# Fitting an Antibody to a Surface of Mixed Charge

How does a binder grip a surface where lysines sit beside acids, with only a few greasy side chains between them? Each positive charge wants a negative partner, each negative charge a positive one, and the greasy patches want neither. The target is a DUF4177 domain-containing protein from Eubacteriales. The binder is an antibody Fv, with a heavy chain (HC) and a light chain (LC), each numbered sequentially from its first residue.

Target sequence: MTYKTIVIDQVKKAKKLAMEIENKANEMAKSDWELVTFSTVASGKAVLVFRTQNDAAAEPEKEETPATKENDGTEK

Starting binder sequence: VH: QVQLQESGPGLVKPSETLSLTCAVSGYSVSSFYALGWIRQPPGKGLEWIGSIFHRGRTNYNPSLKSRVTISVDTSKNQFSLKLSSVTAADTAVYYCAGEKFGPSSFDNWGQGTLVTVSS VL: QSVLTQPPSVSAAPGQKVTISCSGSSSNIGSNLVSWYQQLPGTAPKLLIYDSNKRPSGIPDRFSGSKSGTSATLGITGLQTGDEADYYCGTRDSRGIWVFGGGTKLEIK

Backbone model:
């Protein structure tokens, strides 16, 4: 799991800040980055925290079934 | 600074596969939001070929999708383009580019390399 | 035939101001952030405007961008001969597919 942060600044009005957060989150989502949280700070700034989904990052080509077949050999 | 540089054959025969590599220096290929290939036929505009995102997910121009593969080699800090079954229409300058500072723009570009498809 | 429509060329005298339009649709410019690229003769494109109206470091403030509805506009004031270039708008559409305008040649006369 990898995280990145982006700063939005100089946004005084709540409606405008909400719009900028939404626009940035939607653009980041097109590159597989999910908004995790944000926090506003003094002076009309917000820090947004994004993470990227880990496609089991290094997982090889998809195998047909990962599960171990339970074979309880219960003799039945 | 960050630099991107394309390399590969400048001449490719029709029906063969165009293969290019972009070497990245000054920044890890794993740290870009996305890495992309854009081409420009002589005297014409820009056409996006496709992009590869963090950890390998790809998105391709629908008009080229059946012929395009983009991949990353993190150990060499490179990413590559393969375009199969080329024709004269694939003659263009090919650019590699990166979305380093955010995902809404190509903020780093290579110098471009001309690939001519000709017999 | 580009998805985003730009005038093929514009011209102006040194010191003057010019605007370059980029017209799209609700599924691209109307819902997404726009970027602008400058391509000087014989060179690679260079990012000029990102997020519709923001300048990267090193781009002078005589370059500006705006977006309204399904259109975007690049403004250049104080024109210099070094501004003679092709200018492209670009955006990702709602599917995440990058689309570019056909380019506008700026001539300084």
């Amino acid at each position: 799991m990898t995280y990145k942060t982006i700063v939005i600044d100089q946004v005084k009005k709540a409606k405008k800040l909400a719009m900028e957060i939404e626009n940035k989150a939607n653009e980041m989502a097109k590159s597989d980055w999910e908004l995790v949280t944000f926090s506003t700070v003094a002076s009309g700034k917000a820090v947004l925290v994004f993470r990227t989904q880990n496609d089991a990052a290094a997982e090889p080509e998809k195998e047909e079934t990962p599960a171990t077949k339970e074979n309880d050999g219960t003799e039945k | 600074q960050v630099q991107l540089q394309e390399s590969g054959p400048g001449l490719v025969k029709p029906s063969e596969t165009l293969s290019l590599t972009c070497a990245v220096s000054g920044y890890s290929v794993s740290s870009f939001y996305a890495l992309g290939w854009i081409r420009q036929p002589p005297g014409k505009g820009l056409e996006w070929i496709g992009s590869i995102f963090h950890r390998g997910r790809t998105n391709y121009n629908p008009s080229l999708k059946s012929r395009v593969t983009i991949s990353v080699d993190t150990s060499k800090n490179q990413f590559s383009l393969k375009l199969s079954s080329v024709t004269a229409a694939d003659t263009a300058v090919y650019y590699c580019a990166g979305e380093k500072f955010g995902p809404s723009s190509f903020d780093n570009w290579g110098q471009g390399t001309l690939v001519t498809v000709s017999s | 035939q580009s998805v985003l429509t730009q005038p093929p060329s514009v011209s102006a005298a040194p010191g003057q101001k010019v605007t370059i339009s980029c017209s799209g649709s609700s599924s691209n410019i109307g819902s997404n952030l726009v970027s602008w690229y400058q391509q000087l003769p014989g060179t690679a494109p260079k990012l000029l405007i990102y997020d519709s109206n923001k300048r990267p470091s090193g781009i002078p403030d005589r370059f500006s961008g705006s977006k309204s509805g399904t259109s975007a506009t690049l403004g250049i004031t104080g024109l210099q001969t070094g501004d003679e270039a092709d200018y492209y708008c670009g955006t990702r559409d709602s599917r995440g597919i990058w689309v570019f305008g056909g380019g506008t040649k700026l001539e300084i006369k």

On the target, Lys4, Lys24 and Lys30 supply positive charge, Glu27 and Asp32 negative charge, and Ile6, Met28 and Trp33 greasy surface. At the start, HC Arg57 pairs with Asp32, LC Arg92 with Glu27, and LC Asp51 with Lys24.

All structures and outcomes here are computed, read from a structure-prediction model's view of the interface; none is measured. Each mutant is compared with the parent sequence, meaning the best design so far, and replaces it only if predicted to bind better.

## 1. Heavy-chain loops H1 and H2

Problem: The mutant carries HC Tyr33→Arg + Phe53→Ser + Arg55→Ile + Arg57→Pro. In CDR-H1, Tyr33 packs against the target's Lys4, Met28 and Trp33. In CDR-H2, Phe53 packs on Ser31, Arg57 forms a salt bridge with Asp32, and Arg55 has no steady contact. Is this set likely to be harmful to binding?

Solution: Yes, it is predicted to be very harmful, and the parent stays. The model finds no placement it trusts for the new side chains. A likely reason is charge: Arg33 arrives beside Lys4, while Pro57 cannot pair with Asp32. The four changes cannot be separated.

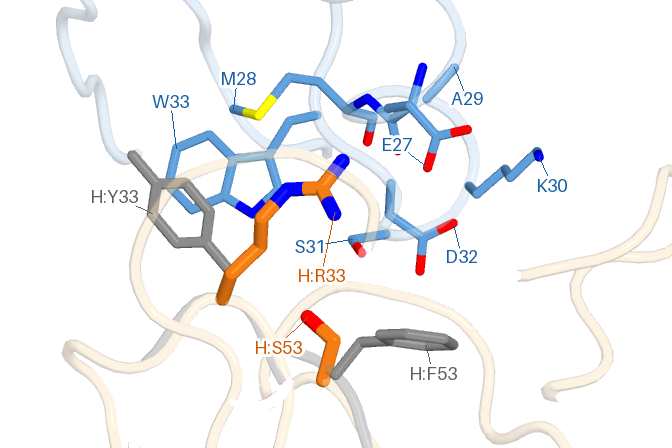
HC Tyr33→Arg and Phe53→Ser near target residues Met28, Ser31, Asp32 and Trp33, with the old side chains gray, the new ones orange and the target's residues blue. Each close-up shows one of several predicted models, with close polar atoms joined by dashes; some don't hold up in repeat predictions, and the text doesn't count them.

## 2. Light-chain loop L3

Problem: The only change is LC Arg92→Glu, in CDR-L3. Arg92 forms a salt bridge with the target's Glu27, packs on Lys30 and hydrogen-bonds to Ser31. Tighter or looser binding after the change?

Solution: Looser, by prediction, so the parent is kept. The new residue's position is uncertain. The change reverses the charge facing Glu27, so repulsion probably replaces attraction; Lys30 nearby does not appear to compensate.

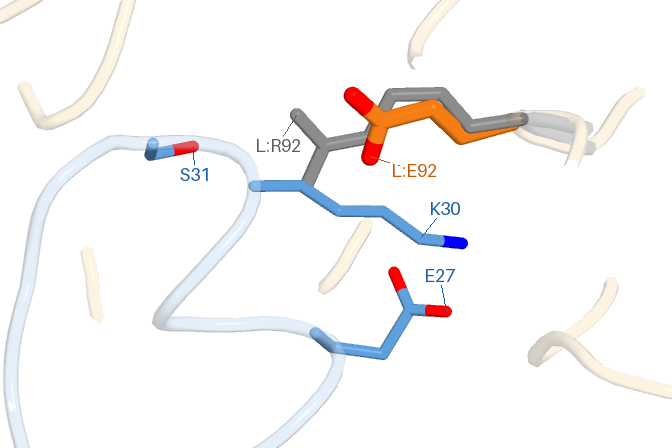
LC Arg92→Glu laid onto the earlier pose, near target residues Glu27, Lys30 and Ser31.

## 3. Loops H2, H3 and L3

Problem: The mutant combines HC Arg57→Ala + Pro103→Arg + Ser104→Ala with LC Arg92→His. Arg57 pairs with the target's Asp32 and LC Arg92 with Glu27. In CDR-H3, Pro103 packs on Glu27 and Met28, and Ser104 on Glu27. Is the mutant an upgrade or a downgrade?

Solution: A large downgrade, as modelled; the parent is unchanged. None of the four new residues is placed with confidence. The set gives up one full salt bridge and weakens another, since histidine is often uncharged, and this may outweigh the charge added at 103. No single change can be blamed.

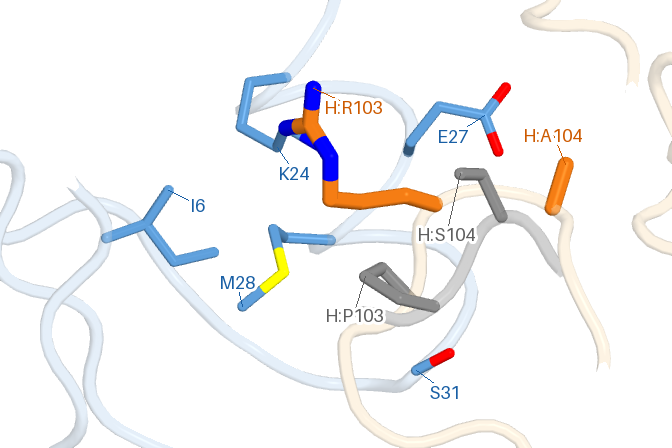
HC Pro103→Arg and Ser104→Ala laid onto the earlier pose, near target residues Lys24, Glu27 and Met28.

## 4. Light-chain loop L1

Problem: The only change is LC Asn32→Ser, in CDR-L1, where Asn32 hydrogen-bonds to the target's Lys30. If this were the only difference from the parent sequence, would binding remain the same?

Solution: No, it is predicted to increase greatly, and Ser32 joins the parent. Ser32 keeps the hydrogen bond to Lys30 while the whole pose shifts. The smaller side chain may allow a better fit, but the contact at this position does not explain so large a gain.

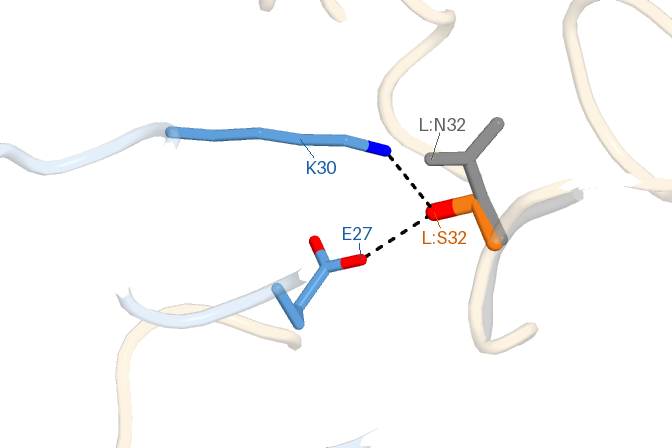
LC Asn32→Ser near target residues Glu27 and Lys30, with the old binder laid onto the new pose.

## 5. Two neighbours in L1

Problem: The mutant carries LC Ser32→Arg + Leu33→Lys. Ser32 hydrogen-bonds to the target's Lys30, and Leu33 packs on Glu27. Would you expect the pair to destabilise the binder–target complex?

Solution: Yes, the complex is predicted to be strongly destabilised, and Ser32 and Leu33 remain. Neither new side chain settles into a reliable position. Arg32 probably meets repulsion from Lys30. Lys33 has an acid nearby, so its share of the loss is unclear.

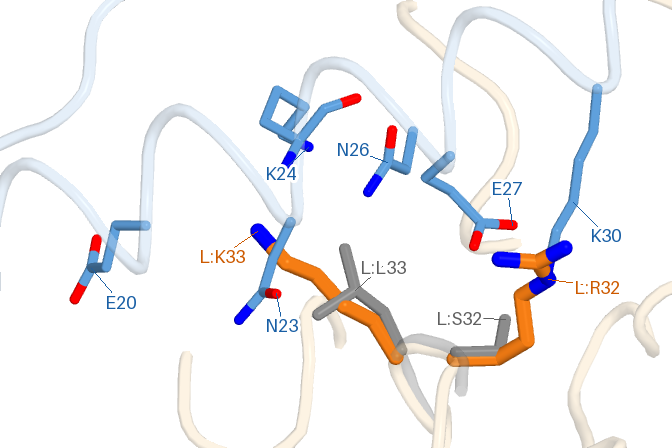
LC Ser32→Arg and Leu33→Lys laid onto the earlier pose, near target residues Lys24, Glu27 and Lys30.

## 6. Ring and size swaps

Problem: The mutant carries HC Phe53→Leu + His54→Phe + Glu99→Arg with LC Leu33→Phe. Phe53 packs on the target's Ser31, His54 on Thr2, Trp33 and Thr52, and LC Leu33 on Glu27. Glu99, in CDR-H3, has no steady contact. Tell me plainly whether the set helps or harms binding.

Solution: It harms, and by a wide margin in the prediction; the parent carries on. The model cannot place the new residues confidently. Two of the changes merely trade one greasy side chain for another, so size and shape may matter here, but the contacts do not show which change is costly.

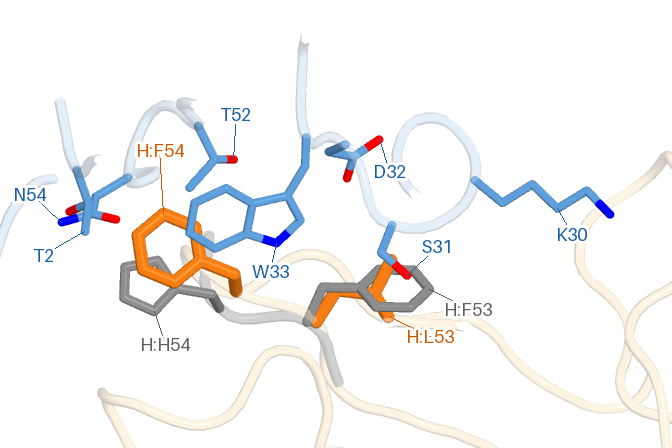
HC His54→Phe and Phe53→Leu laid onto the earlier pose, near target residues Thr2, Ser31, Trp33 and Thr52.

## 7. An acid in H3

Problem: The mutant carries HC Pro103→Asp + LC Ser57→Asn. In the parent's pose Pro103 packs on the target's Met28; LC Ser57, in CDR-L2, touches nothing steadily. Is the pair likely to be harmful to binding?

Solution: Yes, very harmful, according to the model, and neither change is kept. Both new residues are left without a dependable position. Asp103 puts a charge where a greasy side chain met Met28, a plausible cause, though Asn57 came with it.

## 8. Smaller side chains in H1 and H2

Problem: The mutant carries HC Tyr33→Ile + Ala34→Gly + Arg55→Ser with LC Ser52→Asn. Tyr33 packs on the target's Lys4, Met28 and Trp33. In the current pose Arg55 packs on Asp32 and pairs with Asp55. HC Ala34 and LC Ser52 have no steady contact. Tighter or looser?

Solution: Tighter, by prediction, and all four changes enter the parent. Ile33 keeps all three of Tyr33's contacts. Ser55 gives up the salt bridge but hydrogen-bonds to Asp32. The pose shifts, and LC Leu33 and Asp51 now pack on Lys24. Ile33 perhaps suits the greasy surface, but the gain belongs to the group.

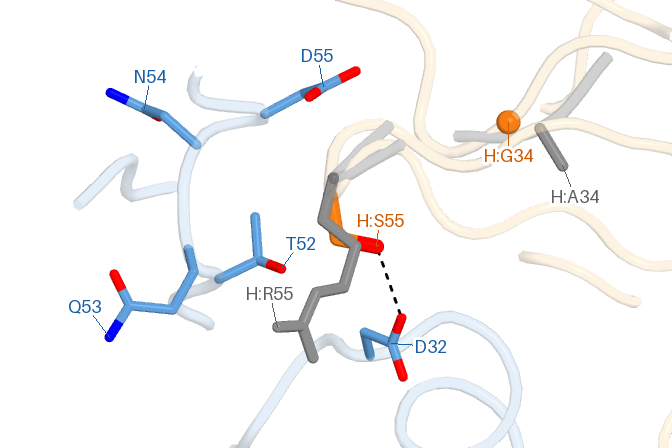
HC Arg55→Ser and Ala34→Gly near target residues Asp32, Gln53 and Asp55.

## 9. Two positions numbered 55

Problem: The mutant carries HC Ser55→Lys + LC Arg55→Asn. HC Ser55 hydrogen-bonds to the target's Asp32, while the backbone of LC Arg55, in CDR-L2, hydrogen-bonds to Gln10. For binding to the target, an upgrade or a downgrade?

Solution: A steep downgrade in the prediction; the parent holds. Lys55 packs on Gln53 instead of pairing with Asp32, and LC Asn55 hardly meets Gln10. The pose moves, and HC His54 loses its contacts with Thr2 and its hydrogen bond to Asn54. A positive charge near an acid evidently does not guarantee a salt bridge.

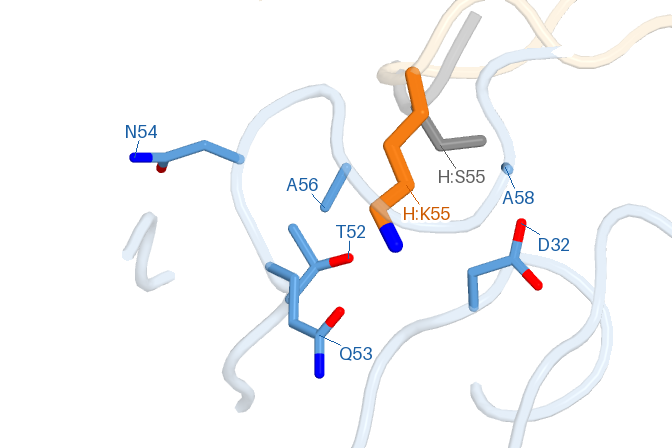
HC Ser55→Lys near target residues Asp32, Gln53 and Asn54, with the old binder laid onto the new pose.

## 10. Four loops at once

Problem: The mutant carries HC Tyr27→Leu + Ser55→Asp + Gly102→Thr with LC Ser31→Lys. HC Ser55 hydrogen-bonds to the target's Asp32. The others make only slight contact: Tyr27 with Lys4, Gly102 with Lys24 and Met28, LC Ser31 with Glu27 and Lys30. If this set were the only difference from the parent sequence, would binding remain the same?

Solution: No, it is predicted to fall sharply, and the parent is retained. The model commits to no position for the new side chains. Asp55 facing Asp32 suggests repulsion between like charges, though three other changes share the result.

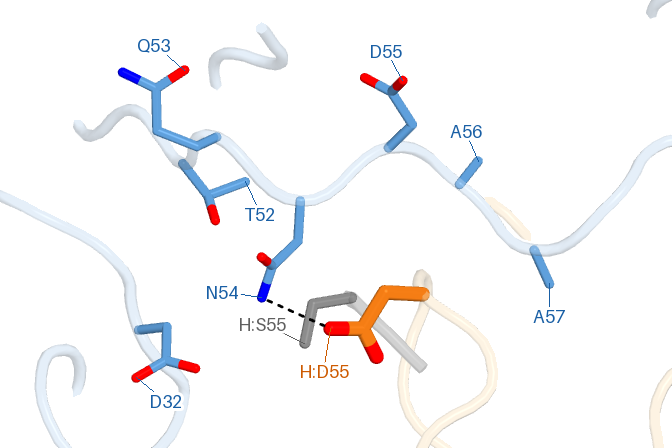
HC Ser55→Asp near target residues Asp32, Gln53 and Asp55.

## 11. Threonines in H3 and L3

Problem: The mutant carries HC Lys100→Thr + LC Ser94→Thr. Lys100 only grazes the target's Ile6, and LC Ser94 only grazes Lys30. Would you expect the pair to destabilise the complex?

Solution: No, the complex is predicted to be stabilised, and both threonines are carried forward. They still make only slight contact, Thr100 with Lys4 and LC Thr94 with Lys30. Elsewhere, Ile33 now packs on Ile6 and its backbone hydrogen-bonds to Trp33, while some contacts with Lys24 and Ser31 are exchanged. Removing a positive charge close to Lys4 may help.

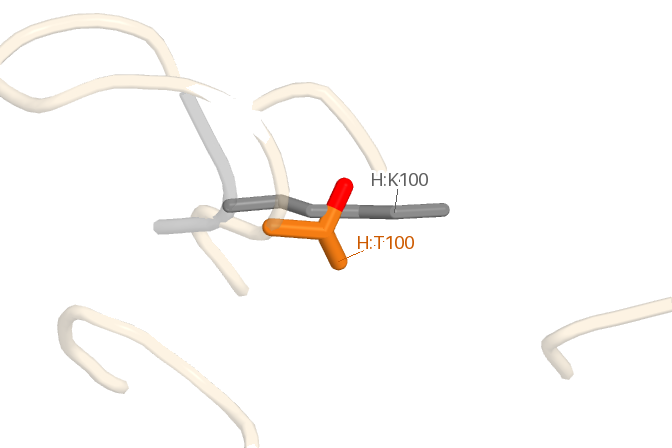
HC Lys100→Thr, with no target residue close enough to be drawn.

## 12. Charges over the greasy patch

Problem: The mutant carries HC Ile33→Lys + Gly102→Asp. Ile33 packs on the target's Lys4, Ile6 and Met28, and its backbone hydrogen-bonds to Trp33. Gly102 lightly touches Ile6. Tell me plainly: help or harm?

Solution: Harm, and a great deal of it as modelled; Ile33 and Gly102 stay. Lys33 packs on Met28, Ser31 and Trp33 but leaves Lys4 and Ile6, and Asp102 packs on Ile6. The pose shifts, costing Pro103 its contacts with Lys24 and Glu27. Charges pressed against greasy surface, with Lys33 also near Lys4, probably explain the loss.

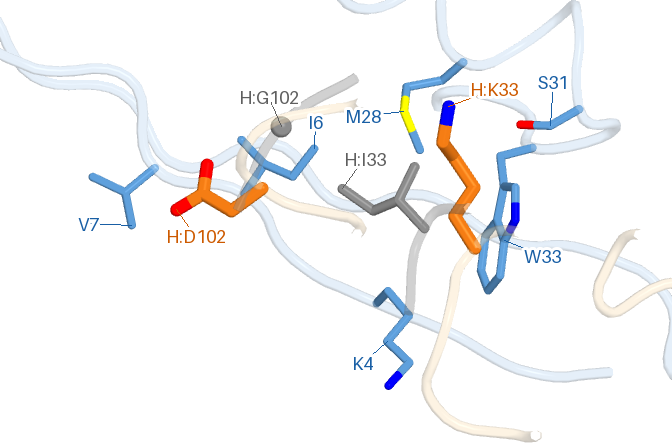
HC Ile33→Lys and Gly102→Asp near target residues Lys4, Ile6, Met28 and Trp33.

## 13. Leucine or isoleucine

Problem: The only change is LC Leu33→Ile, in CDR-L1, where Leu33 packs on the target's Glu27. Is it likely to be harmful to binding?

Solution: Yes, harmful, the model predicts, so Leu33 remains. Ile33 still packs on Glu27, and LC Arg92 gains hydrogen bonds to Lys30. However, LC Ser32 loses its bond to Glu27, and LC Tyr50 and Lys54 lose contacts with Gln10. Since greasiness barely changes, side-chain shape is the likelier cause.

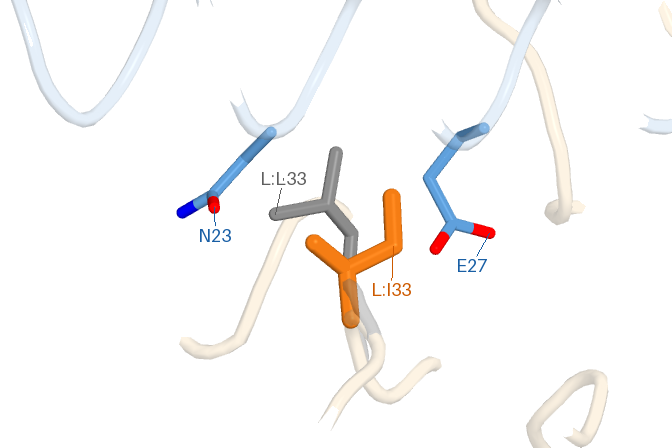
LC Leu33→Ile near target residues Asn23 and Glu27.

## 14. Replacing the L3 arginine again

Problem: The mutant carries HC Tyr27→Leu with LC Ser32→Tyr + Arg92→Thr + Thr94→Asn. Arg92 holds the target's Glu27 by a salt bridge and also contacts Lys30 and Ser31. Ser32 hydrogen-bonds to Glu27 and Lys30; Tyr27 and Thr94 make slight contact. Tighter or looser?

Solution: Much looser, by prediction, and the parent survives. Thr92 keeps only a hydrogen bond to Lys30, and Tyr32 packs on Glu27 and Lys30 where Ser32 bonded to them. Losing the charge that pairs with Glu27 is a probable cause, though not an isolated one.

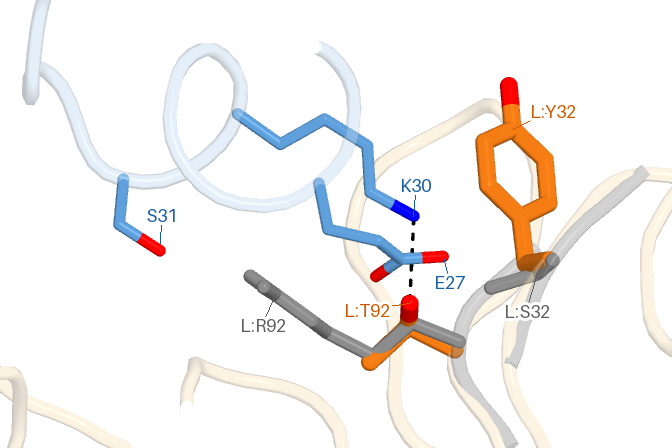
LC Arg92→Thr and Ser32→Tyr near target residues Glu27, Lys30 and Ser31.

## 15. Removing an acid in L3

Problem: The only change is LC Asp93→Ala, in CDR-L3. The backbone of Asp93, not its side chain, hydrogen-bonds to the target's Lys30. Upgrade or downgrade?

Solution: A large downgrade, as computed, so Asp93 stays. Ala93 has no steady contact, although the backbones of LC Ser31 and Leu33 gain hydrogen bonds to Lys30 and Glu27. Losing a negative charge near Lys30 may matter, but the contacts explain the size of the drop only in part.

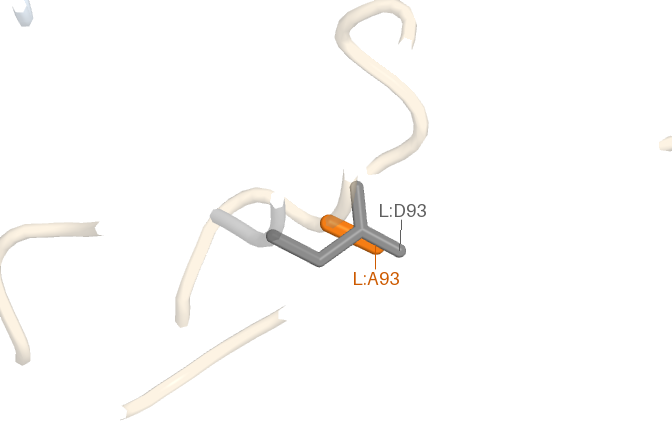
LC Asp93→Ala, with no target residue close enough to be drawn.

## 16. A new salt bridge in H1

Problem: The mutant carries HC Ser31→Asp + Gly56→Asp + Pro103→Ile + Ser104→Ala. The backbone of Ser31 hydrogen-bonds to the target's Lys4. Pro103 packs on Lys24, Glu27 and Met28, Ser104 hydrogen-bonds to Glu27, and Gly56 grazes Asp55. Would binding remain the same?

Solution: No, it is predicted to decrease greatly, and none of the four is kept. Asp31 does gain a salt bridge with Lys4. But Ile103 keeps only a backbone hydrogen bond to Lys24, Ala104 cannot replace the bond to Glu27, and Ile33 leaves Lys4 and Ile6 as the pose shifts. One new charge pair seemingly does not repay these losses.

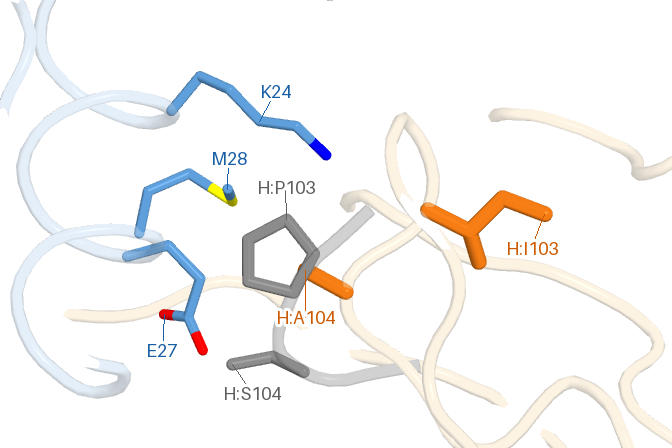
HC Pro103→Ile and Ser104→Ala near target residues Lys24, Glu27 and Met28, with the old binder laid onto the new pose.

## 17. Two phenylalanines

Problem: The mutant carries HC Phe53→Asn + Phe101→Val. Phe53 packs on the target's Ser31; Phe101, in CDR-H3, lightly touches Ile6. Would you expect the pair to destabilise the complex?

Solution: Yes, strongly, in the model's estimate, and both phenylalanines stay. Asn53 hydrogen-bonds to the backbone of Ser31, and Val101 still grazes Ile6. New hydrogen bonds to Lys4 appear, but HC Ser55 loses Asp32. The smaller side chains probably cover less surface than the aromatic rings did.

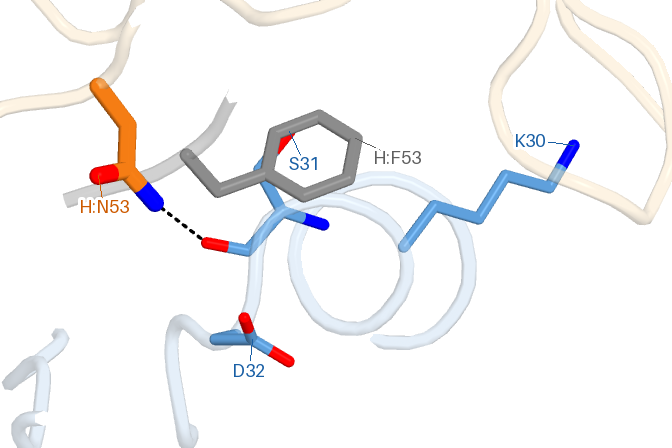
HC Phe53→Asn near target residues Lys30, Ser31 and Asp32.

## 18. Light-chain positions 33 and 50

Problem: The mutant carries LC Leu33→Lys + Tyr50→Ile. Leu33 packs on the target's Glu27, and Tyr50, a framework residue, hydrogen-bonds to Gln10. Does the pair help or harm?

Solution: It harms badly, by prediction, and the parent stands. Neither new residue is confidently placed. Ile50 has no polar group with which to replace the hydrogen bond to Gln10, a likely part of the loss; Lys33 may add to it.

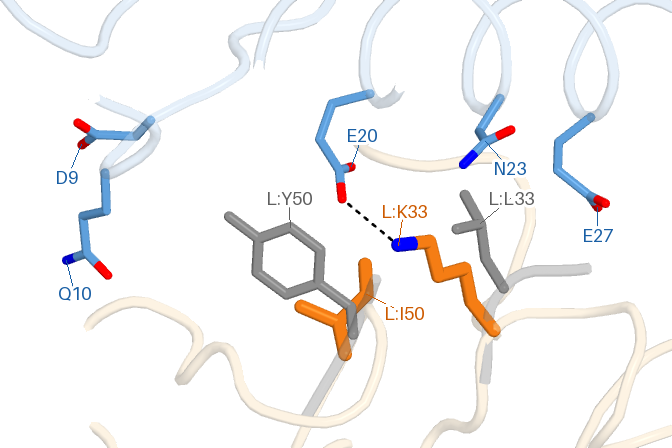
LC Leu33→Lys and Tyr50→Ile near target residues Gln10, Asn23 and Glu27.

## The final design

The best design is the parent left standing after mutant 18. It carries HC Tyr33→Ile, Ala34→Gly, Arg55→Ser and Lys100→Thr, with LC Asn32→Ser, Ser52→Asn and Ser94→Thr. It is predicted to bind far better than the start.

Final binder sequence: VH: QVQLQESGPGLVKPSETLSLTCAVSGYSVSSFIGLGWIRQPPGKGLEWIGSIFHSGRTNYNPSLKSRVTISVDTSKNQFSLKLSSVTAADTAVYYCAGETFGPSSFDNWGQGTLVTVSS VL: QSVLTQPPSVSAAPGQKVTISCSGSSSNIGSSLVSWYQQLPGTAPKLLIYDNNKRPSGIPDRFSGSKSGTSATLGITGLQTGDEADYYCGTRDTRGIWVFGGGTKLEIK

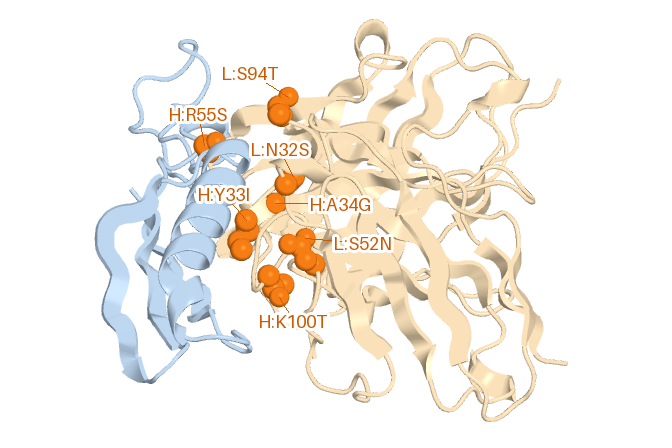
The whole final complex, with the target pale blue, the binder pale orange, and the side chains that differ from the start shown as orange spheres.

## What this target wants from a binder

The predictions favor matching each charge on the target. Facing Glu27, LC position 92 wants arginine: glutamate alone is worse, and histidine and threonine fall in losing groups. HC Arg57 pairs with Asp32, and both mutants lacking it do badly, though never in isolation. LC Asp51 pairs with Lys24 and is never tested. LC Asp93 is worth keeping, since alanine alone costs a great deal.

Greasy positions want particular shapes. LC position 33 favors leucine, even over isoleucine. HC position 33 appears to suit isoleucine over the patch of Ile6 and Met28, while arginine and lysine there sit in losing groups. HC Phe53 and Pro103 look best left alone, though every replacement was tested in company.

Small polar side chains suit tight spots. Serine at LC position 32 is the clearest single gain, and serine at HC position 55 does better than lysine or aspartate, again within groups. What to avoid is positive charge added near Lys4 or Lys30, negative charge beside Glu27 or Asp32, and the assumption that one new salt bridge will pay for lost packing.